The target is ComK, the competence protein of Amedibacillus dolichus, and the binder is a nanobody, a single antibody domain whose three loops (CDR1, CDR2 and CDR3) do most of the binding.

Target sequence: MIYWIKSSDYQTSAIIMKKEGSVKLENMSPLQFLDAWCLEYGSTYEGRKRALQKHLQITQKVPILISEQTKDFMFPTCAIHCEGCIWINYRFVEEVKRKEAKTLVRFFDDSVLLLDTDIRSIRRELKICERYLAFLRFA
Starting binder sequence: EVQLVESGGGLVQAGGSLRLSCVASGIGANLNFMAWYRQPPGNERDWVATILNGLIKYADSVKGRFTVSRDNAKNTLYLQMNSLEPEDTATYYCWDIMRDIWGQGTLVTVSS

Computed backbone of the complex, before any changes:
Amino acid sequence: MIYWIKSSDYQTSAIIMKKEGSVKLENMSPLQFLDAWCLEYGSTYEGRKRALQKHLQITQKVPILISEQTKDFMFPTCAIHCEGCIWINYRFVEEVKRKEAKTLVRFFDDSVLLLDTDIRSIRRELKICERYLAFLRFA
Amino acid sequence: EVQLVESGGGLVQAGGSLRLSCVASGIGANLNFMAWYRQPPGNERDWVATILNGLIKYADSVKGRFTVSRDNAKNTLYLQMNSLEPEDTATYYCWDIMRDIWGQGTLVTVSS
């Protein structure tokens, strides 16, 4: 169960936060990992991105539905080329709230992620994920 | 549950070669997201190589000498180690990244 992914080493490597703790993928960027993860379910990062963009008319910060089967759904906190971008798995988000000047994301196991990203931006991404799942169910 | 079993370690002279195997078994086992790590005596585990659905990356210290490959029919990941040096002496582990499961390790000793 992957909760979030961020870049390290100037976007050349990835840190993956799982239920058991974080792991580092040496010389594998977040986008390379996401693409490989999409391939496991018969698509690509770009294919998933374009599908959502066409259906919901979203042009930036596009969430990636990894699998309709597992419901793993990764959304970025900012522009994907930004070093501070974190990919969060919508599947495991329980609550998002303000904490002082930051945004707190709480997962189902009560683990937390504290973000500099404005809470409205995170809520926008959550709504996009909800809209896309609803679209796929009811078209 | 997925299990990983490494084999093929042993004593080899410097300049020699070994091929390590990592056999994955159990429900849901696959080789799509795997890595090789090694732990030199008295040290931390060091990254050796990663494979993500055909994308393969190597640590600089092993590039050109080590090769990762898969036999999906046998559910086996391989690490071919050539031009071995005493500094390659370590216990070698395979790792299932998505399941966060490690094998028991196989010891490689490179003598001068």

Residues are numbered sequentially along each chain. Structures and outcomes alike are computed, not measured: the effect of every swap is inferred from how a structure prediction model rates the interface.

## Trial 1: Phe33→Tyr with Thr50→Ile

In terms of binding the target, Phe33→Tyr with Thr50→Ile presumably makes the binder far inferior to the working design, which stays as the starting sequence. Binder Phe33, in CDR1, sits against the target's Phe33, Ala36, Trp37 and Glu40. Binder Thr50, at the start of CDR2, touches the target's Met28. With both swaps in place, the model no longer finds a binding arrangement it trusts. Tyr33 brings a polar hydroxyl to a largely greasy contact, which may hurt, but the pair is tested together and the blame can't be divided.

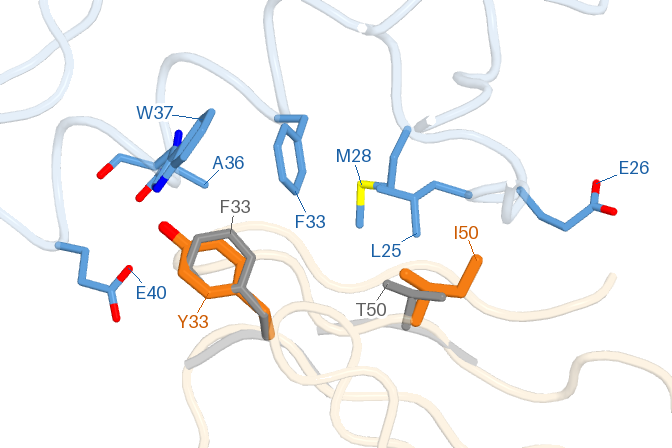
Phe33→Tyr and Thr50→Ile, laid onto the earlier design's pose, with the target's Phe33, Ala36, Trp37, Glu40 and Met28 among the residues in blue, the old side chains in gray and the new ones in orange. These views use one predicted model apiece and draw its polar contacts as dashes; a bond that most other predictions lack is treated as absent in the text.

## Trial 2: Leu55→Ile

Effect on affinity, Leu55→Ile: strongly detrimental, by prediction. The working design is unchanged. Leu55, in CDR2, rests on the target's Met28 and Gln32; with Ile55 the predicted complex loses its definition. The two side chains are equally greasy and equal in size, so the likely difference is shape: isoleucine branches right beside the backbone, leucine one carbon further out.

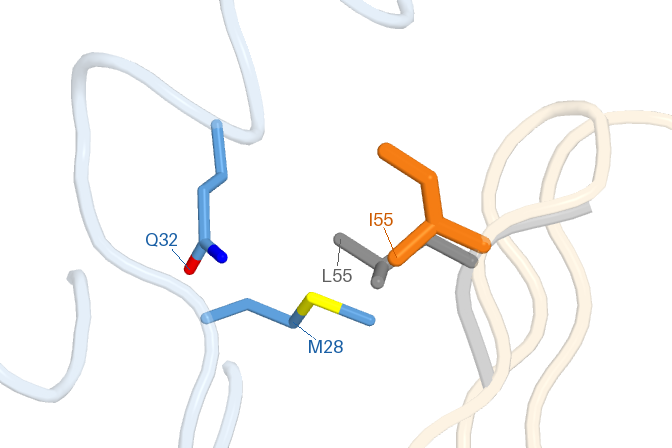
Leu55→Ile, with the target's Met28 and Gln32.

## Trial 3: Leu52→Val with Tyr58→Lys

The predicted binding call for Leu52→Val with Tyr58→Lys against the target is a large loss, and neither swap is kept. Leu52, in CDR2, fills space against the target's Met28 and Phe33. Tyr58, just past CDR2's main contacts, only grazes the target's Asn27. Together the swaps leave no dependable pose. Valine is shorter than leucine and may fill the greasy contact less well, but the added lysine could also contribute.

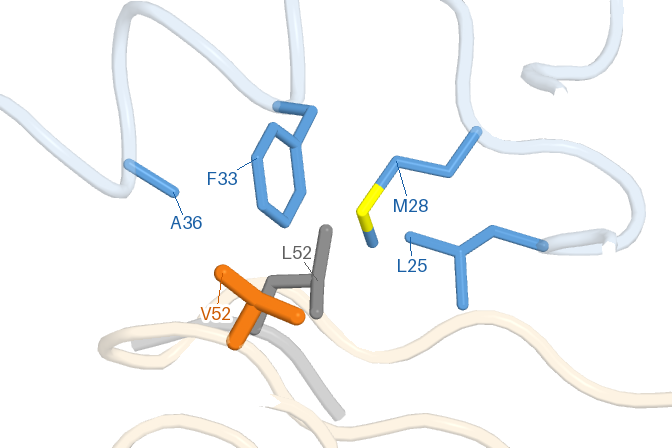
Leu52→Val, with the target's Leu25, Met28, Phe33 and Ala36.

## Trial 4: Leu52→Met

The predicted verdict on Leu52→Met is reduced binding, a plain step down rather than a collapse, so Leu52 stays in the working design. Met52 still reaches the target's Met28 and Phe33, and even adds Ala36. The contacts therefore don't explain the loss. It is a useful reminder that a longer list of neighbors need not mean a better predicted interface.

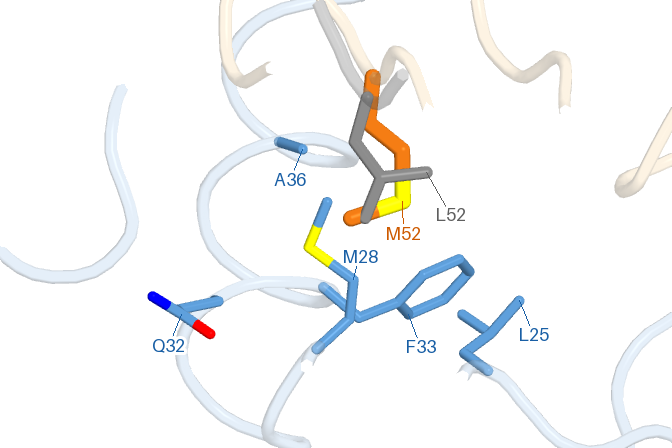
Leu52→Met, with the target's Met28, Phe33 and Ala36 among the residues drawn.

## Trial 5: Ile97→Phe with Met98→Phe

The paired Ile97→Phe and Met98→Phe substitution is predicted to enhance affinity for the target, and both swaps enter the working design. In CDR3, Ile97 touches only the target's Leu25, while its backbone hydrogen-bonds to Lys18. Phe97 keeps that backbone bond and spreads over the target's Ile2, Ile16, Lys18, Val23, Leu25 and Phe33. Next door, Met98 meets Ile2, Phe33 and Trp37; Phe98 keeps Ile2 and Trp37. Elsewhere, binder Asn32 and Asn53 gain contact with the target's Glu40. A broad aromatic ring plausibly suits this greasy patch, though the trial doesn't separate the two swaps.

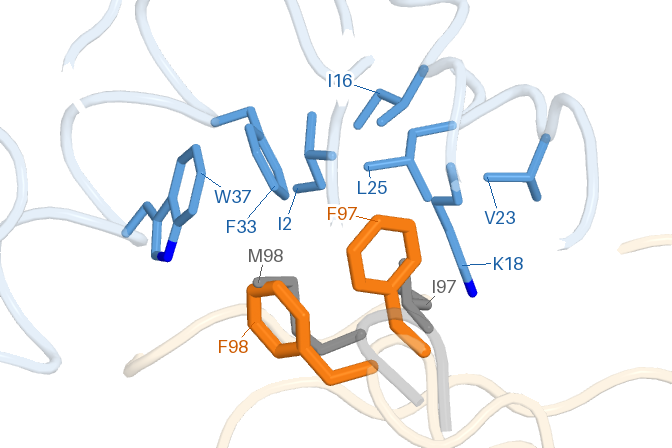
Ile97→Phe and Met98→Phe, with the target's Ile2, Ile16, Lys18, Val23, Leu25, Phe33 and Trp37.

## Trial 6: Thr50→Arg

In terms of binding the target, Thr50→Arg presumably makes the binder inferior to the working design, which keeps Thr50. The threonine touches the target's Met28; Arg50 leaves it for Val23, and the whole predicted pose shifts. Binder Asn32 loses its hydrogen bond to the target's Glu40, and binder Phe33 loses the target's Phe33. New contacts appear, including a hydrogen bond from Asn30 to Glu40, without making up the difference. A likely reason is that a long, charged side chain fits poorly beside greasy neighbors.

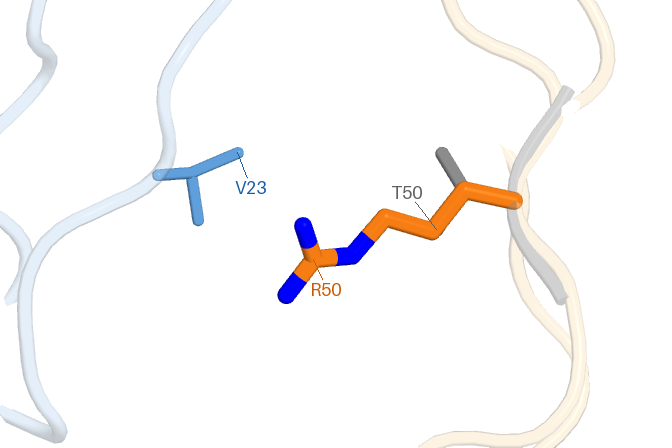
Thr50→Arg, with the old binder laid onto the new pose and the target's Val23 drawn.

## Trial 7: Phe98→Ile

Effect on affinity, Phe98→Ile: strongly detrimental, as modelled. Phe98 remains. It lies against the target's Ile2 and Trp37 from CDR3, and with Ile98 no reliable pose survives. Isoleucine is greasy too, so hydrophobicity alone doesn't seem to be enough here; the smaller side chain, lacking an aromatic ring, probably covers these two residues less well.

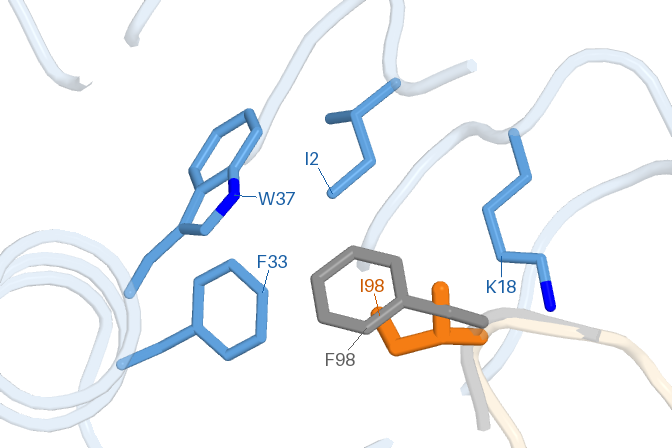
Phe98→Ile, laid onto the earlier design's pose, with the target's Ile2, Lys18, Phe33 and Trp37.

## Trial 8: Tyr58→Thr

The predicted binding call for Tyr58→Thr against the target is no change, and the working design keeps its tyrosine. Tyr58 has only a marginal contact with the target's Asn27, and Thr58 has the same. The natural inference is that a side chain at the rim, with so little to hold, has little to lose.

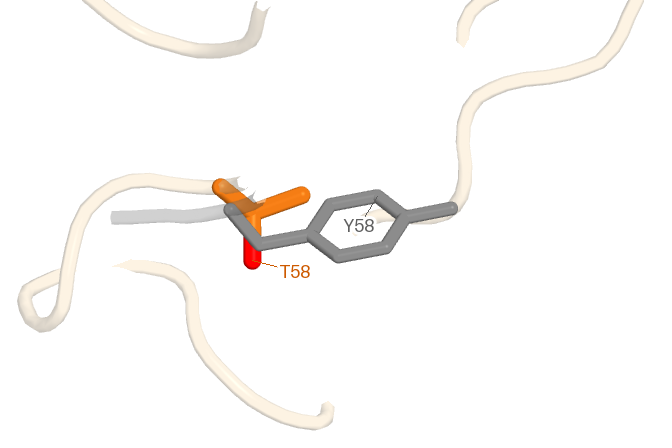
Tyr58→Thr, with no target residue close enough to be drawn.

## Trial 9: Asp100→Asn

The predicted verdict on Asp100→Asn is improved binding, and Asn100 joins the working design. Position 100, late in CDR3, lies at the edge of the target's Lys18 and Glu20, and the light contact with both looks the same before and after. What changes is charge. Aspartate is negative, like Glu20, so removing that charge may ease a repulsion, and this seems to outweigh any lost attraction to the positive Lys18.

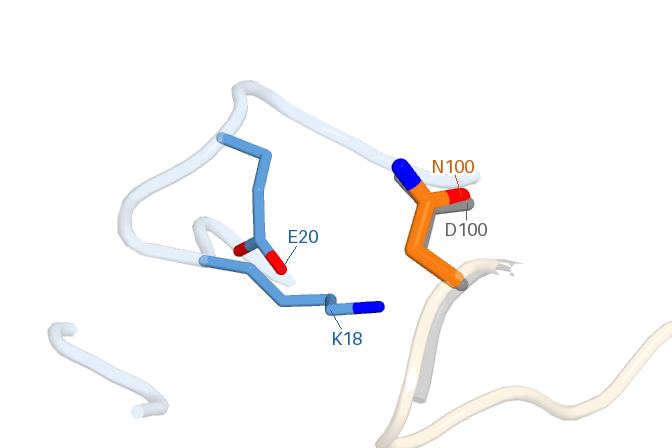
Asp100→Asn, with the target's Lys18 and Glu20.

## Trial 10: Phe33→Tyr with Phe97→Tyr

The paired Phe33→Tyr and Phe97→Tyr substitution is predicted to reduce affinity for the target severely, so both phenylalanines stay. Binder Phe33 covers the target's Phe33, Ala36, Trp37 and Glu40, while Phe97 sits among Ile2, Ile16, Val23, Leu25 and Phe33, with Lys18 alongside. After the swaps the model can't settle on a pose. Each tyrosine adds a polar hydroxyl to a mostly greasy setting, a plausible cost, but which one matters more is unresolved.

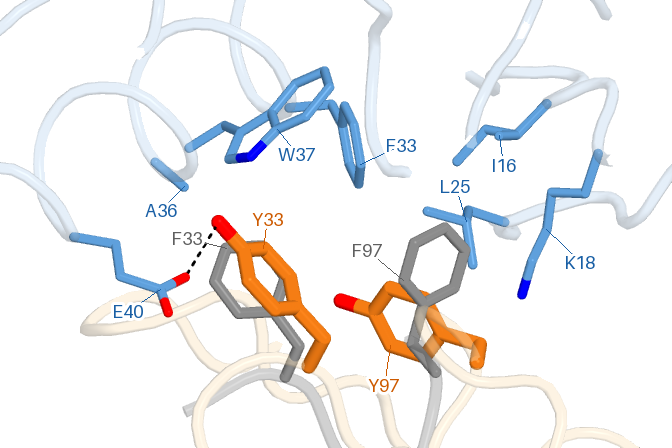
Phe33→Tyr and Phe97→Tyr, with the target's Ile16, Lys18, Leu25, Phe33, Ala36, Trp37 and Glu40.

## Trial 11: Asn53→Met with Lys57→Phe

In terms of binding the target, Asn53→Met with Lys57→Phe presumably makes the binder far inferior to the working design, which keeps Asn53 and Lys57. In CDR2, the side chain of Asn53 hydrogen-bonds to the backbone of the target's Ala36 and to Glu40. Met53 still touches Ala36, Leu39 and Glu40, but cannot replace those bonds. Phe57 keeps Lys57's contacts with Asn27 and Met28 and adds Gln32. Meanwhile, binder Leu55 loses both Met28 and Gln32. The lost hydrogen bonds are a likely part of the cost, though the swaps aren't tested apart.

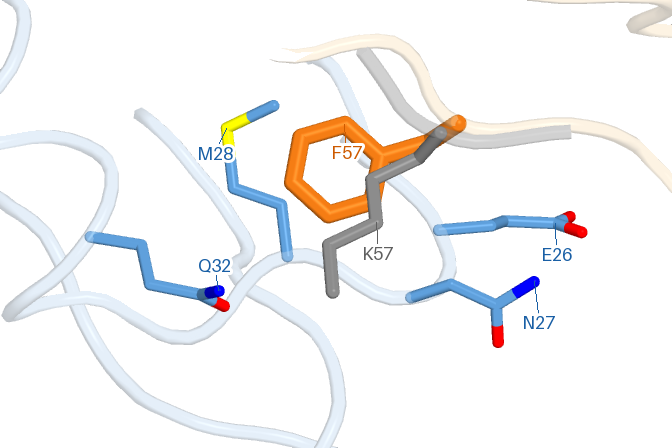
Lys57→Phe, with the target's Glu26, Asn27, Met28 and Gln32.

## Trial 12: Phe97→Asp

Effect on affinity, Phe97→Asp: strongly detrimental, again by prediction. Phe97 stays. This swap stands alone, so the loss belongs to position 97. The aromatic ring there is surrounded by the target's Ile2, Ile16, Val23, Leu25 and Phe33, and Asp97 yields no credible complex. A small, negatively charged side chain is presumably a poor match for so greasy a pocket, even with the positive Lys18 nearby.

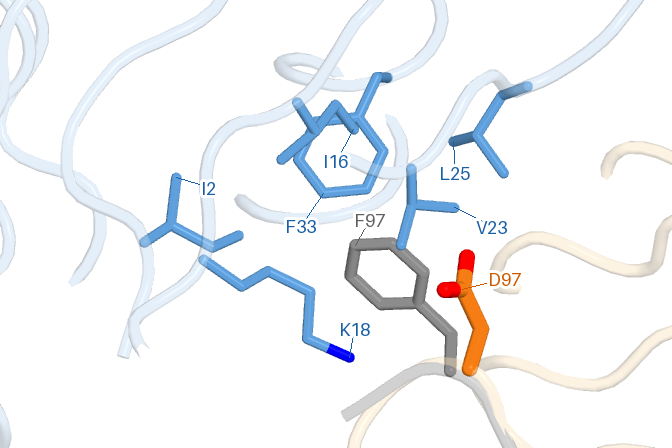
Phe97→Asp, laid onto the earlier design's pose, with the target's Ile2, Ile16, Lys18, Val23, Leu25 and Phe33.

## Trial 13: Asn32→Arg with Phe97→Gln

The predicted binding call for Asn32→Arg with Phe97→Gln against the target is a large loss, and the working design stands. Asn32, in CDR1, hydrogen-bonds to the target's Glu40; Phe97 fills the greasy patch described above. With both replaced, the predicted interface falls apart. Gln97 is uncharged but still polar, which probably suits that patch badly. Arg32 could in principle attract the negative Glu40, yet its own effect stays hidden.

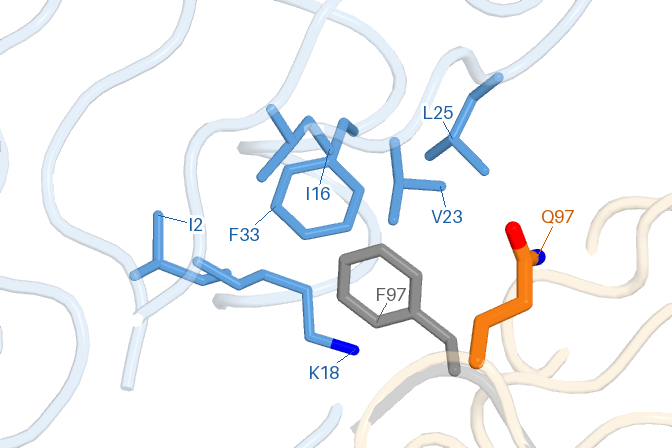
Phe97→Gln, laid onto the earlier design's pose, with the target's Ile2, Ile16, Lys18, Val23, Leu25 and Phe33.

## Trial 14: Leu52→Thr

The predicted verdict on Leu52→Thr is greatly reduced binding, and Leu52 is retained. In the working design it now touches the target's Met28, Phe33 and Ala36; with Thr52 the model offers no pose worth trusting. Threonine is both smaller and more polar than leucine, so it likely gives up greasy contact on both counts.

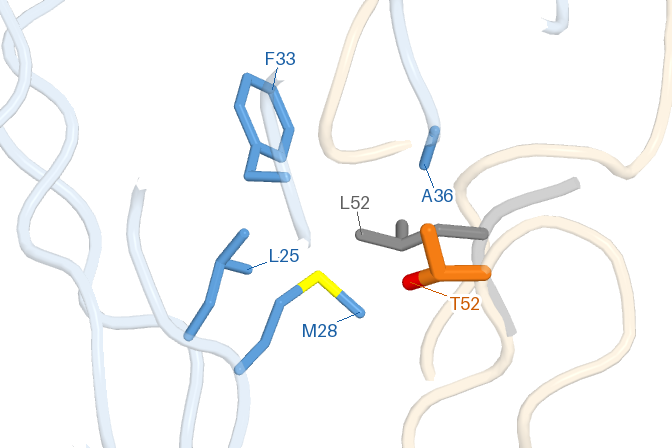
Leu52→Thr, with the target's Leu25, Met28, Phe33 and Ala36.

## Trial 15: Leu55→Tyr

The Leu55→Tyr substitution is predicted to enhance affinity for the target, and it is carried forward. Leu55 touches the target's Met28 and Gln32. Tyr55 keeps both, extends to Asp35 and Ala36, and forms a hydrogen bond with Asp35. Leu52 gives up its contact with Ala36 in exchange. Tyrosine's size and its polar hydroxyl together plausibly suit a site where greasy and polar residues sit side by side.

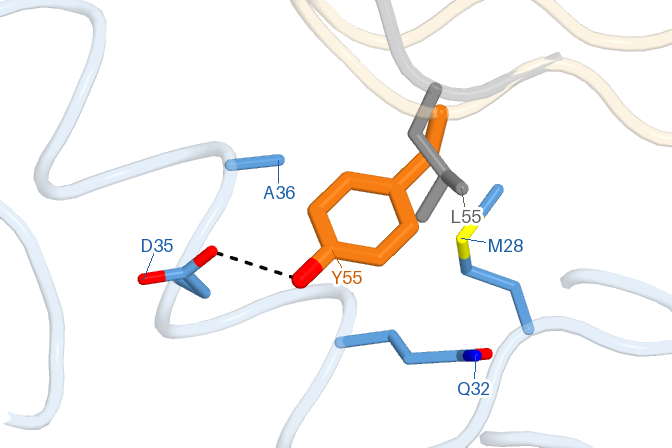
Leu55→Tyr, with the target's Met28, Gln32, Asp35 and Ala36.

## The final design

The working design after this trial is the overall best, predicted to bind far better than the starting sequence. It carries Leu55→Tyr, Ile97→Phe, Met98→Phe and Asp100→Asn.

Final binder sequence: EVQLVESGGGLVQAGGSLRLSCVASGIGANLNFMAWYRQPPGNERDWVATILNGYIKYADSVKGRFTVSRDNAKNTLYLQMNSLEPEDTATYYCWDFFRNIWGQGTLVTVSS

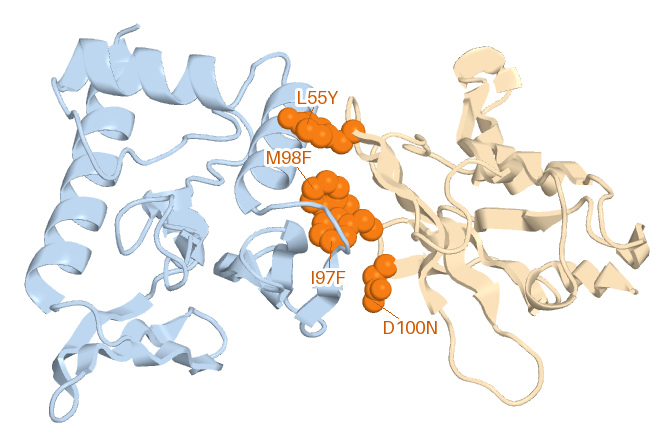
The whole final complex, with the target in pale blue, the binder in pale orange and the side chains that differ from the start as orange spheres.

## What this target wants from a binder

The predictions favor a greasy, aromatic CDR3 tip. Position 97 wants phenylalanine among the target's Ile2, Ile16, Val23, Leu25 and Phe33. Aspartate fails there alone; tyrosine and glutamine fail only in company, so the case against them is weaker. Position 98 favors phenylalanine over isoleucine, against Ile2 and Trp37.

In CDR2, position 52 wants leucine: methionine is worse and threonine much worse. Position 55 favors tyrosine, which reaches Asp35, over leucine, and isoleucine is best avoided. Position 50 is better with threonine than with arginine. Asn53 is worth keeping for its hydrogen bonds to Ala36's backbone and Glu40, though its replacement was tried only alongside another swap. The same doubt covers binder Phe33, which was never changed alone.

At the edges, charge and contact guide the choice. Near Glu20, neutral asparagine at position 100 is favored over aspartate, while position 58 tolerates threonine in place of tyrosine. Overall, the predictions favor filling the greasy center with well-shaped side chains, placing polar groups where the target offers a partner, and keeping negative charge away from both the greasy patch and Glu20.